The site on Proteophosphoglycan considered here poses a problem of mixed chemistry. It combines aromatic and aliphatic side chains on helices and strands with loops that carry prolines, charges and exposed backbone. A binder has to cover the nonpolar surface while leaving the polar groups either paired or in water.

The target sequence is: MDKNPETFAKEVEDSVSKNPGQPPLDQWHPELSGDMDMVIRRNGQWIFKGEPLTREAIVRLFSTILRREDDGEFYLVTPVEKWRIKVEDAPLLAHTLTVRGSGEDQIVSVTTNVGETLDIGEEHPLDVSEYPGTGEPRPVVLVRHGVEARLLTSAFYDLAAHLTERTVEGETVYGVVSGGKFWKVGQGG

The starting design is a helical minibinder of 63 residues: MSRRERRRRARLARYLELFLLNIAMQVYYGFYAKGSPNWEEKILYHARKVREARRKAEETERE

Co-folded model of the target and the binder:
Amino acid sequence: MDKNPETFAKEVEDSVSKNPGQPPLDQWHPELSGDMDMVIRRNGQWIFKGEPLTREAIVRLFSTILRREDDGEFYLVTPVEKWRIKVEDAPLLAHTLTVRGSGEDQIVSVTTNVGETLDIGEEHPLDVSEYPGTGEPRPVVLVRHGVEARLLTSAFYDLAAHLTERTVEGETVYGVVSGGKFWKVGQGG
Amino acid sequence: MSRRERRRRARLARYLELFLLNIAMQVYYGFYAKGSPNWEEKILYHARKVREARRKAEETERE
């Protein structure tokens, strides 16, 4: 009996909510099945064959099987199939930033567009680079398997409100304390 | 929109729906719902449906 997509999507969402573990992608090494006409746009929208995926449960599920491999490409991976997809910038977005604690006990967290909250630290490092050409900052937090979440402008501004200054090797740097470590965000002149 | 174009769109939409459902089922039964009764048969059934839908969509592209 075929399940319709709405019924199956709800079943998945309920199951994932009760069992928040991650699929063991490190154990899944199937042959490449091909290129899937799937694009994750810069704004976080997933486009399949030119049509947006609007079912959040499916997008959330697919985000758990997304892997960046050593060739720099992104793949959706199951136990038996692997499909290359396109990612315009970062595969996920972080729309909310929260801060708890203070001093060395401070924890900075971000919440992604797939509903995951991540504490910036050794497991989810913050990296701030720059876009070529414009020099605009590109702040990302590592999620898993090489998949990054890029901070949206509002979350980056909230991060900036918590910057502190340090001197590192004679250079002024700005960053945030999280997880007992200082995470560089920018550099002063 | 012609009758031929509506048929083409319907076949493509069916194929795409089944393709995504099959991937979701592989992850769901392969990880989130291990041990579900008849899960292997369900995956095989949907894989056949995906292959048939793809074939029909490809026939329409050649027409």

All structures are models, and the effect of each mutation on binding is computed, not measured. Each step is made on, and compared with, the best design so far, called the reference.

The first step, Y28R/H46R, is predicted to impair binding severely. In the starting design, Y28 on the binder's first helix lies against target F8, E11, V12 and S15, while H46 on the second helix only grazes target D2. The mutant cannot be placed reliably on the target, so its contacts are unknown, and it is set aside.

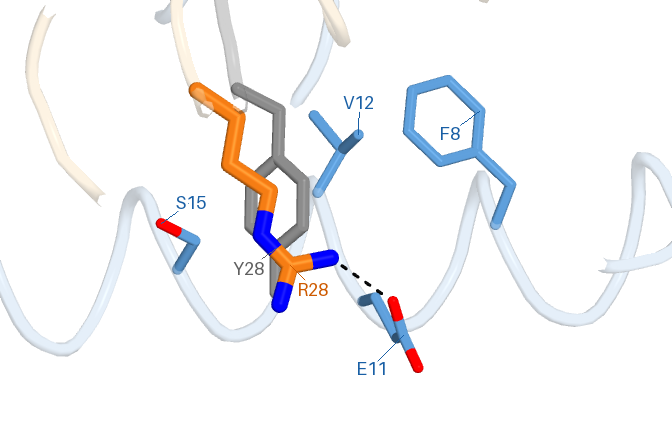
Y28R, with the old side chain in gray, the new one in orange, and target F8, E11, V12 and S15 in blue. Only one of the repeated predictions is pictured each time, with dashes for its possible hydrogen bonds; the text follows the consensus of the predictions, so the two can differ.

A24L/F31E is expected to reduce affinity sharply, and again no trustworthy complex emerges. Binder A24 sits just within reach of target F8, I58, L61 and F62, and binder F31 covers the target loop from G21 to P24. Leucine may crowd the first site, or glutamate may suit the prolines poorly; the step cannot separate these possibilities.

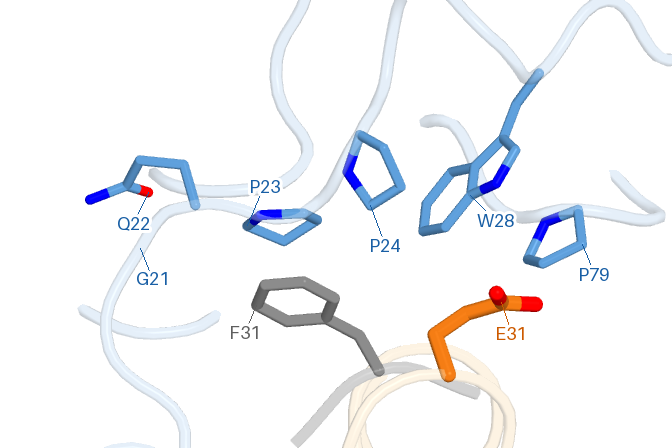
F31E beside target G21, Q22, P23, P24, W28 and P79.

For Y28R alone, the prediction is a large loss of affinity, with no dependable binding geometry. This mutation is thus sufficient to account for the first result. A flexible, charged chain is plausibly a poor substitute for a ring lying against target F8 and V12.

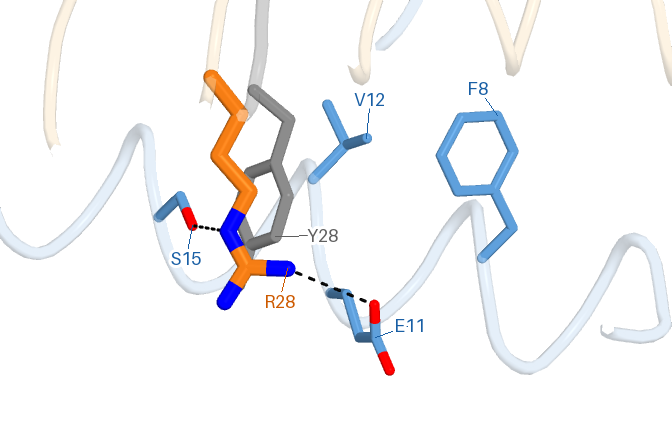
Y28R with target F8, E11, V12 and S15.

S36T, in the loop between the binder's helices, is predicted to improve binding and gives a new reference. Neither serine nor threonine touches the target consistently. Binder Q26 gains a contact with target V80, but the contacts do not establish why the added methyl group helps.

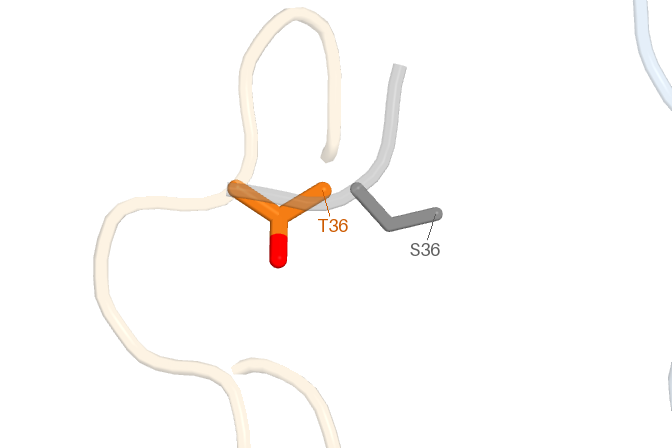
S36T in the binder loop, with no target residue near enough to be shown.

L16N/Y28R leaves predicted affinity about the same and is not kept. On the binder's first helix, N16 rests against target F48 and K49 as leucine did. R28 gives up the tyrosine's contact with target V12 but hydrogen-bonds to target S15, and binder R51 gains a salt bridge to target E81. These gains, or a benefit from N16, may offset the cost of the arginine.

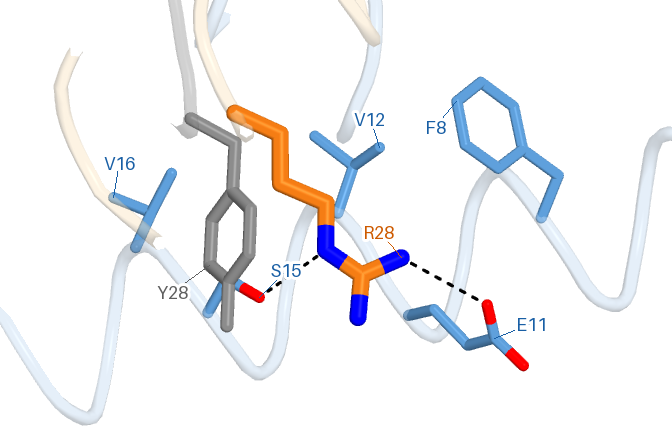
Y28R among target F8, E11, V12, S15 and V16.

R14Y/L16N is expected to enhance affinity, and both mutations are carried forward. On the first helix, R14 has no lasting target contact, whereas Y14 brushes target P5. N16 retains the contacts with target F48 and K49, and binder W39 now meets target P79. An amide may suit the neighbouring lysine better than leucine does, although neither mutation is tested alone.

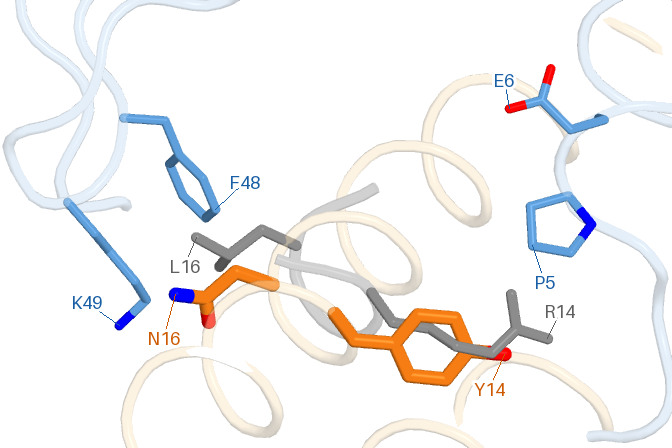
R14Y/L16N near target P5, E6, F48 and K49.

With L20F/F31T, binding is predicted to improve greatly, and this design becomes the reference. F20, on the first helix, keeps the leucine's contacts with target F48, L53 and F62 and also reaches M38, suggesting that the ring fills this hydrophobic pocket more completely. The smaller T31 holds target P23 and P24 but releases G21, Q22 and W28. Binder N16 also gains a hydrogen bond to target K49. Pocket filling is an attractive explanation, but the gain belongs to the pair.

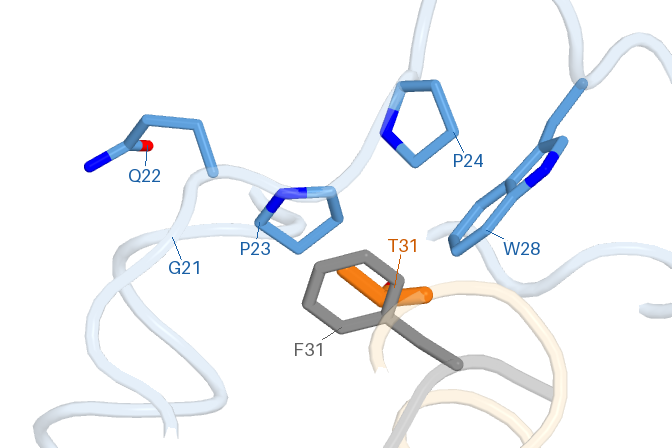
F31T against target G21, Q22, P23, P24 and W28.

L21S/G30Y, both on the first helix, is expected to make little difference to affinity, so the reference stands. L21 touches target F8, A9, V12 and I58, of which serine keeps only A9. Y30 lies against target P24, W28 and P79, which glycine scarcely reaches, and hydrogen-bonds to target Q27. A loss at one position may cancel a gain at the other.

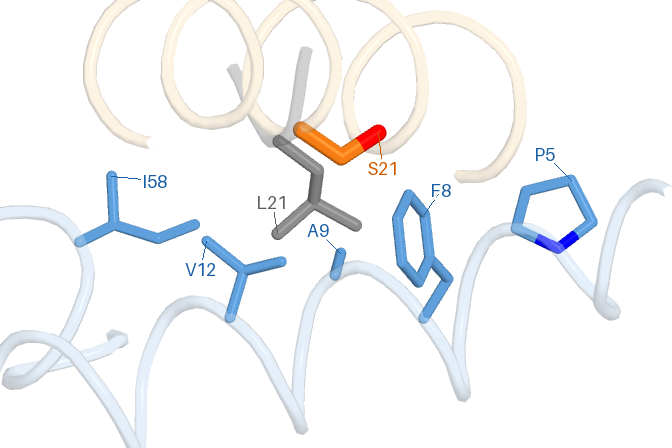
L21S with target P5, F8, A9, V12 and I58.

Predicted binding is essentially unchanged by E61K, near the end of the second helix, and the mutation is not adopted. The glutamate's salt bridge to target K49 disappears, as does the hydrogen bond from binder N16 to that lysine, and K61 finds no stable partner. These polar pairings probably contribute little, as is common where water competes for them.

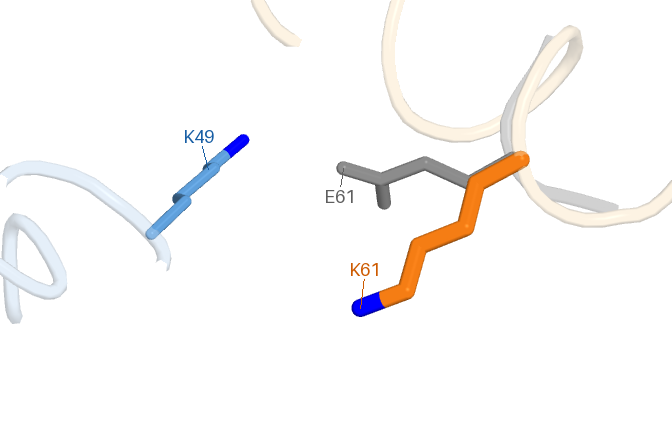
E61K and target K49.

Y28R, made on the present reference, is predicted to impair binding strongly. Both tyrosine and arginine touch target S15, so the local contacts do not explain the difference. Elsewhere, binder F19 loses target F48, V27 loses target L61, and N16 loses its hydrogen bond, which suggests that the first helix sits less well.

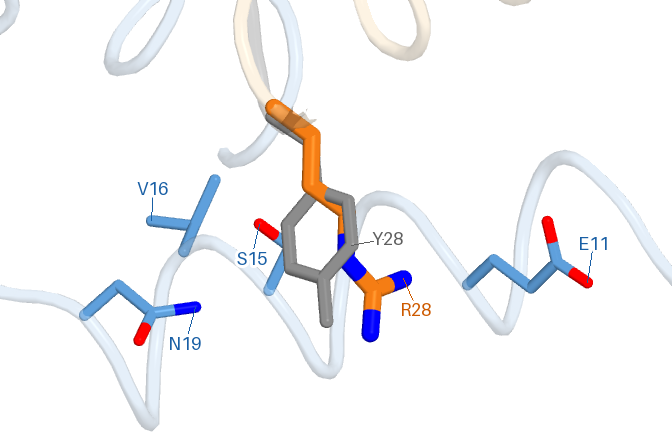
Y28R near target E11, S15, V16 and N19.

Q26N shortens a first-helix side chain by one methylene and is expected to reduce affinity substantially. Glutamine hydrogen-bonds to target T78 and E81. Asparagine still touches T78 but makes neither bond, and the binder shifts on the target. Since the amide group is the same, reach appears to be what matters.

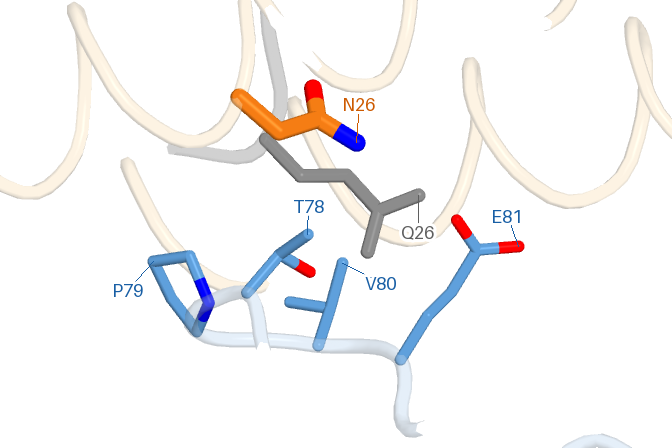
Q26N at target T78, P79, V80 and E81, with the old binder superimposed on the new pose.

I43Q/L44Q, on the second helix, is predicted to impair binding. I43 covers target P79 and V80, whereas Q43 keeps only P79, and Q44 loses the leucine's marginal contact with V80. Polar amides probably match this small nonpolar patch less well, though the share of each mutation is unknown.

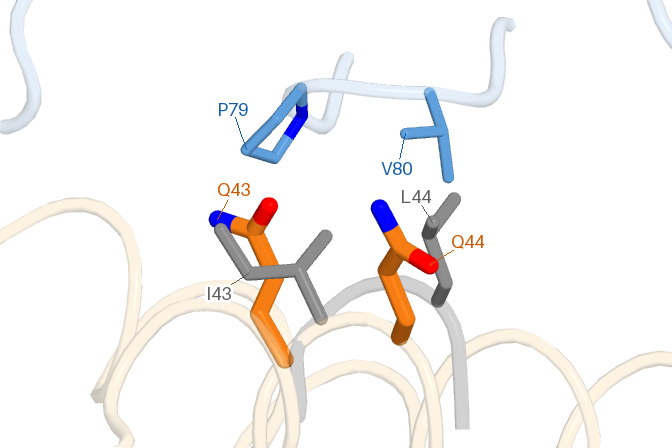
I43Q/L44Q beside target P79 and V80.

A large reduction in affinity is expected from Y32D. At the end of the first helix, the tyrosine lies along target N19 and G21 and hydrogen-bonds to the backbone of both. Aspartate keeps a bond to G21 and touches target P20, but loses N19. The short carboxylate likely covers less of the loop and costs more to remove from water.

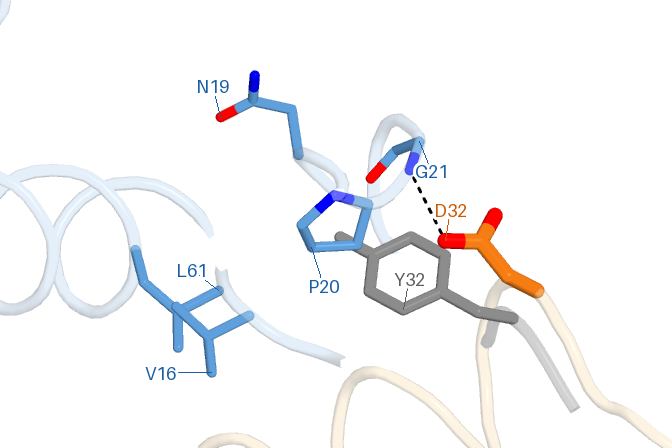
Y32D with target V16, N19, P20, G21 and L61.

N22F/Y28R is predicted to impair binding markedly. On the first helix, N22 touches target F8, whereas F22 meets target E81 instead; position 28 stays against target S15. Binder L21 and M25 lose their contacts with target I58 and V12, respectively. Because Y28R alone is already very costly on this reference, the effect of N22F remains unresolved.

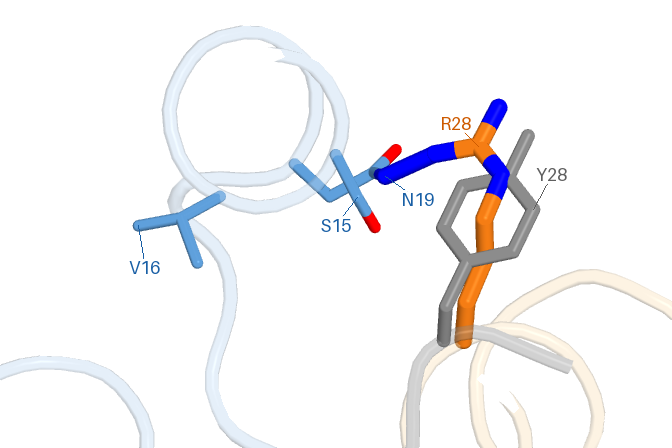
Y28R beside target S15, V16 and N19.

A47I/R54L, on the second helix, is expected to reduce affinity considerably. A47 fits against target E81, while the bulkier isoleucine only skims V80. R54 lies on target W83 and hydrogen-bonds to the backbone of target D35, and leucine does neither. Losing the long hydrogen-bond donor is a plausible cause, as is a poorer fit at position 47.

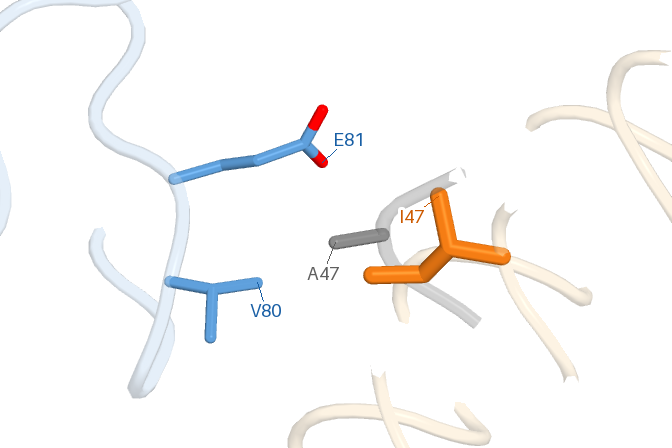
A47I with target V80 and E81.

Y28T is predicted to impair binding heavily. Threonine still touches target S15, but binder L21 loses target I58, V27 loses target L61, and N16 loses its hydrogen bond. A small neutral residue thus fares as badly as arginine on this reference, which points to loss of the ring more than to added charge.

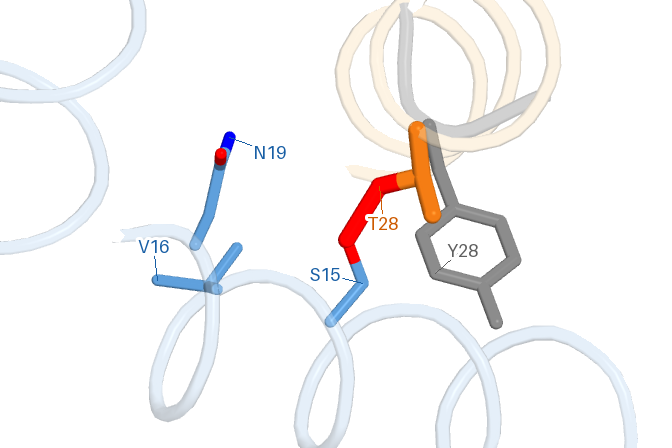
Y28T beside target S15, V16 and N19.

The best design overall carries R14Y/L16N/L20F/F31T/S36T and is predicted to bind far better than the starting design: MSRRERRRRARLAYYNELFFLNIAMQVYYGTYAKGTPNWEEKILYHARKVREARRKAEETERE

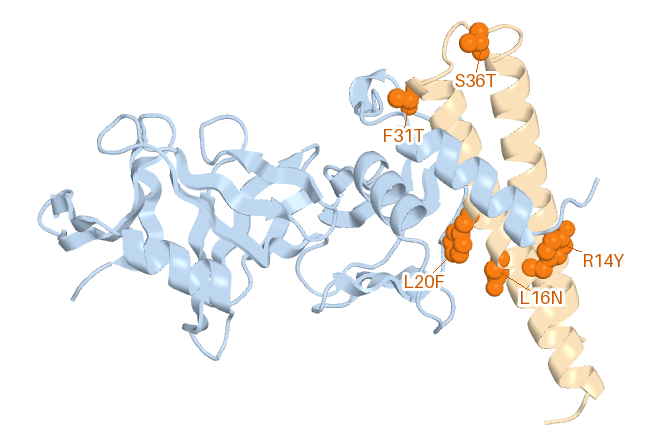
The final complex, with the target in pale blue, the binder in pale orange and the mutated side chains as orange spheres.

The predictions favor a binder whose first helix presents a broad hydrophobic face: F19 against target M36, F48 and W83, F20 in the pocket formed by target M38, F48, L53 and F62, and L21, M25 and V27 along the target's helices. Around this face they favor side chains with enough reach, namely glutamine at 26 for target T78 and E81, tyrosine at 28 beside target S15, and tyrosine at 32 for the backbone of target N19 and G21. Support for Y14, N16, F20 and T31 comes only from paired mutations, as does that for nonpolar I43, small A47 and hydrogen-bonding R54 on the second helix. Threonine is preferred to serine at loop position 36 despite making no steady contact, and position 61 tolerates either charge. The models argue against shortening Q26, replacing Y28 with arginine or threonine, placing aspartate at 32, and making positions 43 and 44 polar together.